# Side-chain edits in a minibinder against 5-formyltetrahydrofolate cyclo-ligase

This site on Ferrimonas 5-formyltetrahydrofolate cyclo-ligase is built mostly from loops, in which nonpolar side chains lie among polar groups and positive charges. A helical binder must cover the nonpolar surface without leaving buried polar groups unpaired. All structures and binding outcomes here come from computational prediction of the interface, not from measurement.

Target sequence: MECDHRALLRRQLRQARQKLNHEQQKQAAIALATYLPDHSLVQHASQIAIYIANDGELDPHLLAEVLHARGKQLALPVMHPFSPNQLLFQRYQPGQSLRTNRFQIPEPALAKPDIVPLQELDLVLMPLVGFDGEGHRLGMGGGFYDRTLGGFTTTQRPQLLGLAHSVQEVAQLPNEAWDVPLDAVATEQGLRRFRT

Starting binder, 88 residues: PSRAFREAMADLSFFAELLADVMRMARFQGWPESDVREIYSNARGFLGAVFAKYGKSEELVSSLRADIRENYNEEDIRDIEEVIRSHV

Structure prediction before any mutation:
Amino acid sequence: MECDHRALLRRQLRQARQKLNHEQQKQAAIALATYLPDHSLVQHASQIAIYIANDGELDPHLLAEVLHARGKQLALPVMHPFSPNQLLFQRYQPGQSLRTNRFQIPEPALAKPDIVPLQELDLVLMPLVGFDGEGHRLGMGGGFYDRTLGGFTTTQRPQLLGLAHSVQEVAQLPNEAWDVPLDAVATEQGLRRFRT
Amino acid sequence: PSRAFREAMADLSFFAELLADVMRMARFQGWPESDVREIYSNARGFLGAVFAKYGKSEELVSSLRADIRENYNEEDIRDIEEVIRSHV
């Protein structure tokens, strides 16, 4: 069954990501923060959603500090209070207090004045479990970004930049019609665009 | 209107917006009935918490209904009313 295949890949790629030691993770975070702020995709974005790294994900915390210092407006995902497996985005500043959600992921406390409508985001930095050379992606299996973004056309939604370690690339991922593909991926080795 | 009333209306307006947005998405994408039931269950809990915090009154409910009639289409109003009716 295709679900078993994605689950197996997800497990294998999470394990490969988790094998990266603290120094490798630190150097990847530094590399990302060094080159990505100067890339045109990021320079042209004013409102940028990021995430808090978990489970060996490429950590954007240094990048977030650099982007904030350059005047970018940041947001973090927050779980939707009504909708299963759907996200809202809320304004965030580095150092802001966070709480944990039901998946043990840090998020800001939900507050109406701090919600950033999806249409106002220019760029969403997304954690990945896996990606391929065509911009297909594999997440943690809850479908949060697909559910959140699926009601928008490409011109109505932000650009989607996956952040991943280079070991998370595979030759080919299964693709479904409802999957929302990446516009680009950034690794410790550089950025690759899939669409312009 | 009092400060408490304005804060309650802000929370009620937020409730309506969140519910309308997610229900439009659920219809567009054809989400399963179990997901729709979960949305309504969570929305009922949210609305109940707002009323518990500020006190439920005919004035608040009437103002919420006036707000949704002014700001939402008929389909959204049906969705929001489904939840309001569980509390009146």

In the starting model, binder helices 1 and 2 surround target Phe82. Binder Phe14 lies against target Leu110, Lys112 and Ile115, while binder Asp35 forms a salt bridge with target Arg147. Each variant edits the current lead, initially this design, and is compared with it.

## The Arg147 edge and helix 2

The edit p.Gln29Asp is predicted to be neutral and is not retained. On binder helix 1, Gln29 only grazes target Arg147, Gly150 and Gly151, and the shorter aspartate grazes just Gly151. Its negative charge forms no salt bridge with the arginine.

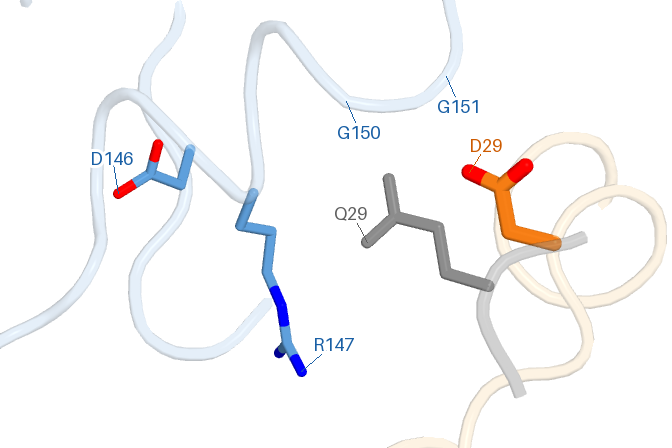
Edit p.Gln29Asp, with the old side chain gray, the new one orange, and target Asp146, Arg147, Gly150 and Gly151 blue. Throughout, dashed lines are the polar contacts of just the one model drawn; some don't hold up in repeat predictions, and the text doesn't count them.

The helix 2 variant p.Glu38Leu + p.Phe46Val is predicted to be deleterious. The two positions still touch target Pro84 and Phe82, respectively, but binder Leu18 loses target His80. Valine may cover the target ring less fully than phenylalanine, although either edit could be responsible.

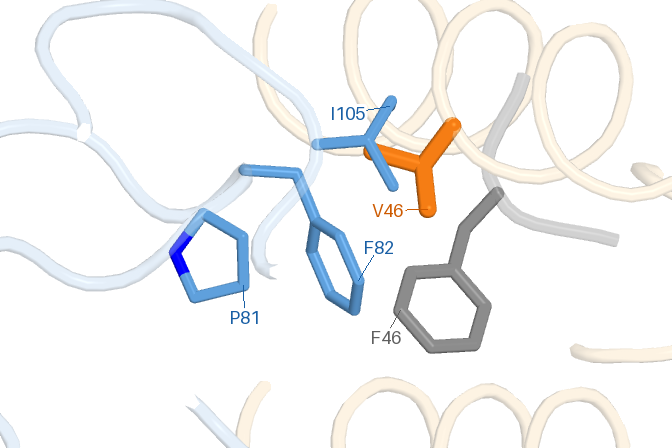
Edit p.Phe46Val beside target Pro81, Phe82 and Ile105.

In the binder loop between these helices, p.Trp31Arg is predicted to be strongly beneficial, and this variant becomes the current lead. Tryptophan rests against target Arg147; arginine keeps that contact and adds hydrogen bonds to target Ser83 and Gln86. Some packing elsewhere is lost, but binder Met25 and Phe28 reach target Phe152, and binder Gln29 bonds to the backbone of target Arg147. These gains appear to outweigh the proximity of two positive charges.

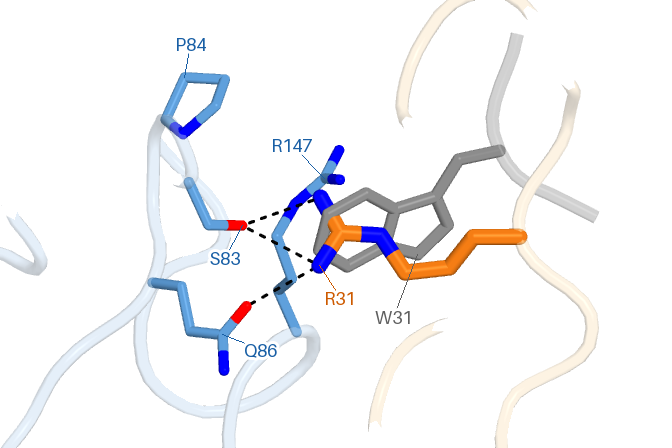
Edit p.Trp31Arg among target Ser83, Pro84, Gln86 and Arg147.

## Helix 1 along the His80 loop and the Lys112 patch

A strongly deleterious effect is predicted for p.Phe15Trp + p.Leu18Tyr. Binder position 15 stays on target Phe82. Tyrosine keeps leucine's contacts with target Pro81 and Phe82, adds a backbone hydrogen bond to His80, and extends to Leu88, Pro113 and Ile115. The binder shifts, however, and its Phe14 leaves target Leu110 and Ile115, suggesting that the added bulk disturbs the fit.

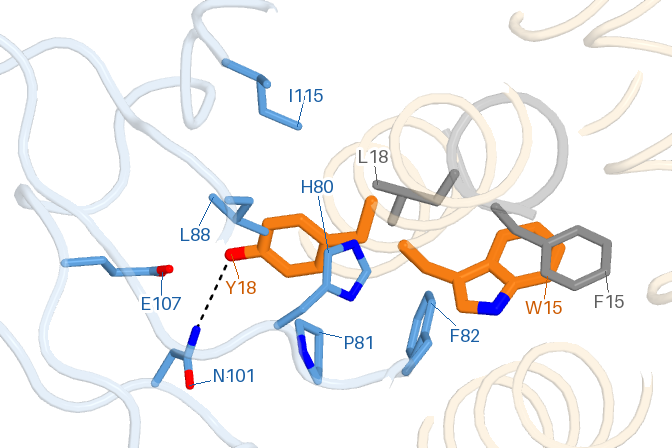
Edits p.Phe15Trp + p.Leu18Tyr near target His80, Pro81, Phe82, Leu88 and Ile115.

The variant p.Phe14Trp + p.Phe46Ile is predicted to be strongly deleterious. Binder Phe14 spans target Leu110, Ala111, Lys112 and Ile115, whereas tryptophan meets only Leu110. Isoleucine preserves packing with target Pro81 and Phe82 and adds Pro106. Poor seating of the indole is plausible, but the edits are not separated.

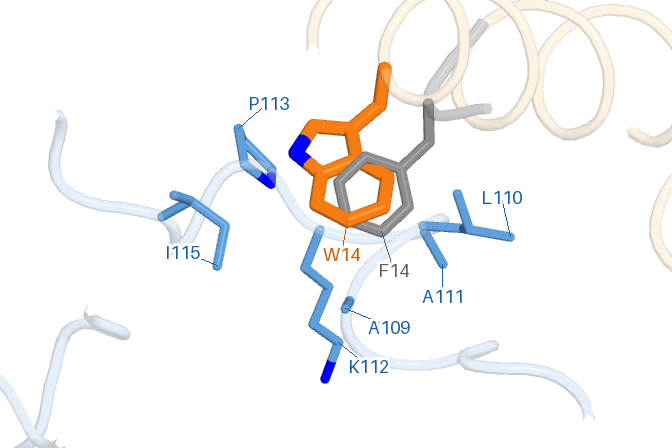
Edit p.Phe14Trp beside target Leu110, Ala111, Lys112 and Ile115.

For p.Val22Gly, the predicted effect is neutral, leaving the current lead unchanged. Valine's packing against target His80 dwindles to a slight touch. Binder Leu18 and Asp21 gain hydrogen bonds with that histidine, which may compensate.

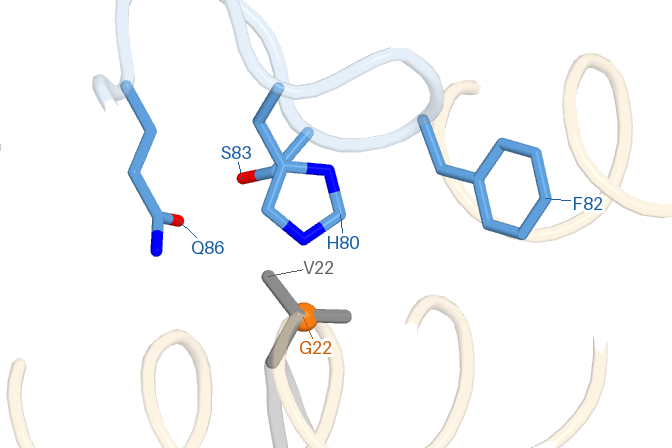
Edit p.Val22Gly near target His80, Phe82, Ser83 and Gln86.

The pair p.Phe14Leu + p.Asn42Arg is predicted to be beneficial, and both edits are carried forward. Leucine retains target Leu110, Ala111 and Lys112 but not Ile115. On helix 2, arginine gives up asparagine's hydrogen bond to the backbone of target Phe82, lies against Phe82 and Pro84, and approaches the like charge of target Arg102. Binder Leu18 also gains packing and a backbone hydrogen bond with target His80. Neither edit can be credited alone.

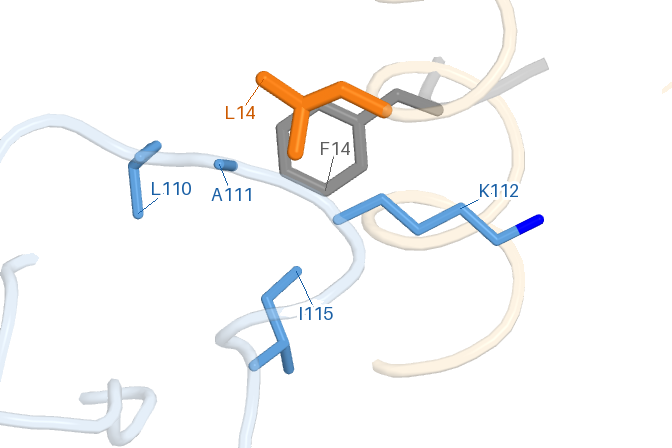
Edit p.Phe14Leu beside target Leu110, Ala111, Lys112 and Ile115.

On its own, p.Leu18Phe is predicted to be strongly deleterious. The ring keeps target Pro81 and Phe82 and reaches Leu88 and Ile115, but loses packing with His80 while preserving the backbone bond. Binder Phe28, Arg31 and Tyr72 also lose contacts. As with tyrosine, an aromatic side chain here seems to gain reach at the expense of the wider interface.

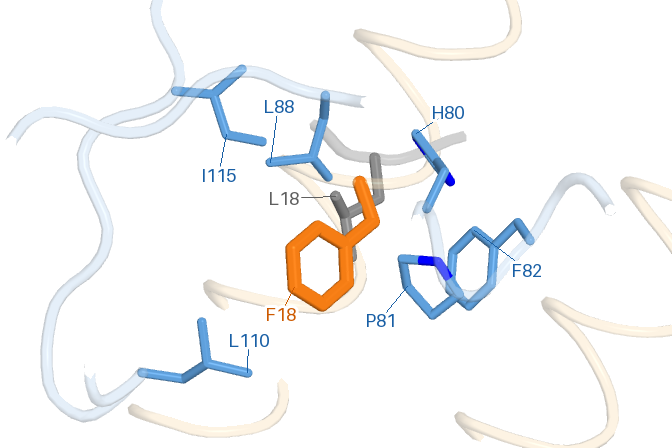
Edit p.Leu18Phe among target His80, Pro81, Phe82, Leu88 and Ile115.

The combination p.Glu17Tyr + p.Val22Gly is predicted to be beneficial and becomes the current lead. Glutamate contacts only target Lys112, while tyrosine also covers Ile115. Glycine gives up valine's packing with target His80 and Phe82, and binder Asp21 and Met25 now engage target Gln86. Because p.Val22Gly alone is neutral in an earlier lead, tyrosine is the likelier contributor, although the two may cooperate.

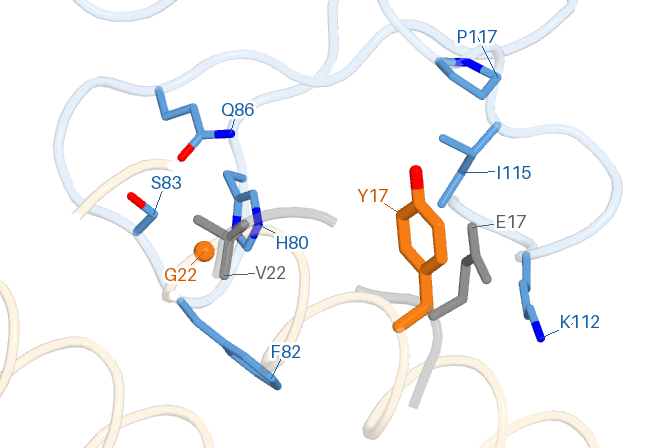
Edits p.Glu17Tyr + p.Val22Gly with target His80, Ser83, Gln86, Lys112 and Ile115.

With p.Tyr17Leu + p.Ala43Arg, the predicted effect is strongly deleterious. Leucine holds target Lys112 but loses Ile115, and arginine touches target Phe82 as alanine does. The cost could reflect the missing aromatic surface, a long charged residue beside the target ring, or both.

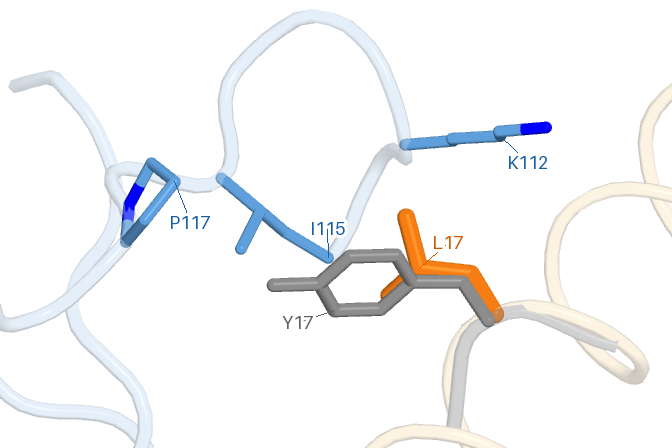
Edit p.Tyr17Leu near target Lys112, Ile115 and Pro117.

## The Phe82 cradle and its flanks

The variant p.Gly22Ala + p.Arg42Asn is predicted to be neutral and is not adopted. Alanine, like glycine, only skims the target loop. Asparagine stays against target Phe82 and restores the hydrogen bond to its backbone, without an evident net gain.

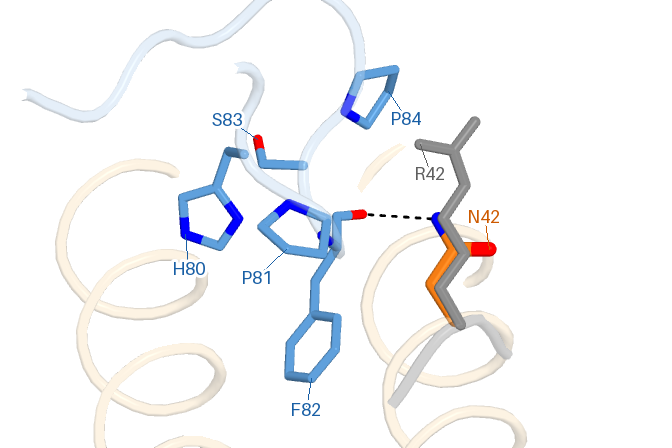
Edit p.Arg42Asn beside the target loop from His80 to Pro84.

The pair p.Leu18Ala + p.Ala43Pro is predicted to be strongly deleterious. No reliable bound arrangement emerges, so new contacts cannot be assigned. Alanine removes most of the side chain that meets target His80, Pro81 and Phe82, and proline may distort helix 2 where it faces target Phe82.

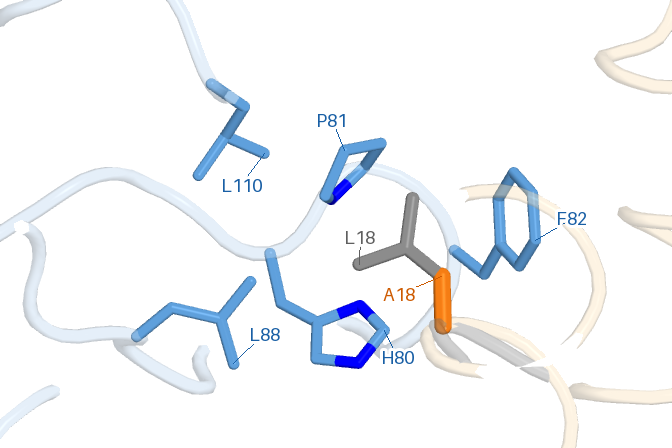
Edit p.Leu18Ala, overlaid on the current lead's pose, near target His80, Pro81, Phe82 and Leu88.

For p.Phe28Val + p.Ala43Ile, the prediction is strongly deleterious. Valine keeps target Phe152 but loses Gly151. Isoleucine still contacts target Phe82, yet binder Phe15 and Leu19 both lose that ring. A branched residue at position 43 may crowd its neighbors away, though the loss at position 28 could also matter.

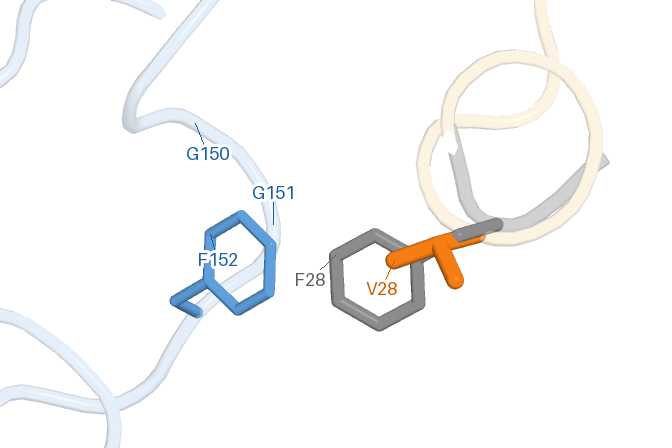
Edit p.Phe28Val beside target Gly150, Gly151 and Phe152.

A neutral effect is predicted for p.Arg42Asn + p.Glu82Arg, so the current lead stands. Asparagine again adds a bond to the backbone of target Phe82. The binder's own position 82, on helix 4, makes no persistent target contact with either charge.

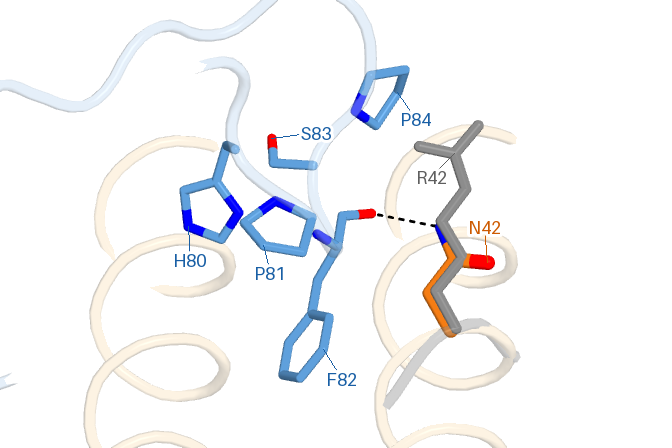
Edit p.Arg42Asn with target Pro81, Phe82, Ser83 and Pro84.

The variant p.Met25Arg + p.Arg42Asn is predicted to be neutral and is not kept. Methionine's packing with target Gln86 and Phe152 gives way to hydrogen bonds with Gln86 and the Leu87 backbone. Asparagine regains its bond to target Phe82, while binder Arg31 loses its bonds to target Ser83 and Pro84. The exchanges appear to balance.

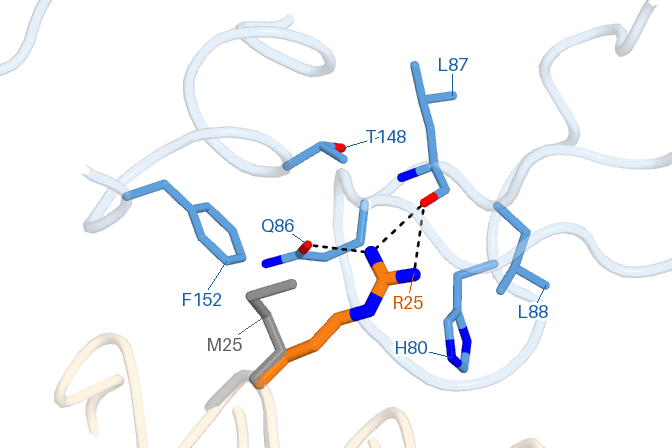
Edit p.Met25Arg near target Gln86, Leu87 and Phe152.

The single edit p.Leu14Trp is predicted to be deleterious. Tryptophan retains leucine's contacts with target Leu110 and Lys112 and adds Ala111 and Ile115. The contacts do not explain this result, although it agrees with the earlier variant containing binder Trp14.

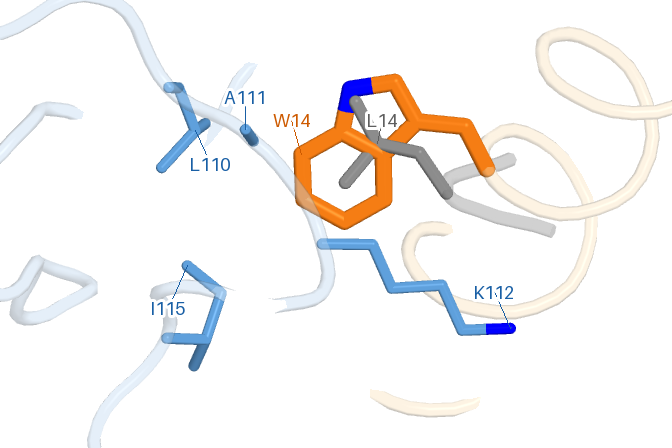
Edit p.Leu14Trp beside target Leu110, Ala111, Lys112 and Ile115.

## The whole interface

The highest-ranked design carries p.Phe14Leu + p.Glu17Tyr + p.Val22Gly + p.Trp31Arg + p.Asn42Arg. Its interface is modelled with confidence, and its predicted binding is far better than that of the starting design.

Final binder: PSRAFREAMADLSLFAYLLADGMRMARFQGRPESDVREIYSRARGFLGAVFAKYGKSEELVSSLRADIRENYNEEDIRDIEEVIRSHV

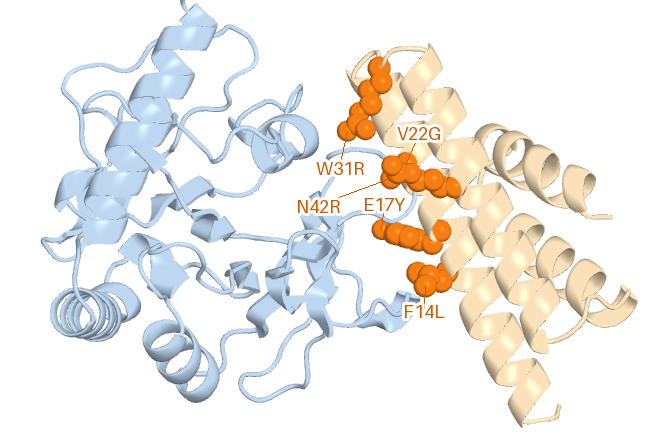
The final complex, with the target pale blue, the binder pale orange and side chains that differ from the start as orange spheres.

The predictions favor a largely nonpolar cradle around target Phe82, formed by binder Phe15, Leu18, Leu19, Ile39, Ala43 and Phe46. Leucine is preferred at position 18. Every replacement of Phe15, Ala43 or Phe46 fares worse, though always alongside another edit.

On one flank, the predictions favor binder Leu14 and an aromatic Tyr17 over the patch formed by target Leu110, Lys112 and Ile115. On the other, binder Phe28 covers target Gly151 and Phe152, and binder Asp35 pairs with target Arg147. The clearest single gain comes from binder Arg31, a long hydrogen-bond donor that reaches target Ser83 and the Pro84 backbone.

Binder positions 22, 25 and 42 appear more tolerant, accepting glycine or alanine, methionine or arginine, and arginine or asparagine, respectively. The predictions argue against aromatic residues at 18, tryptophan at 14 and, less certainly, bulk or proline at 43. They favor side chains that preserve the surrounding fit over those that merely touch more of the target.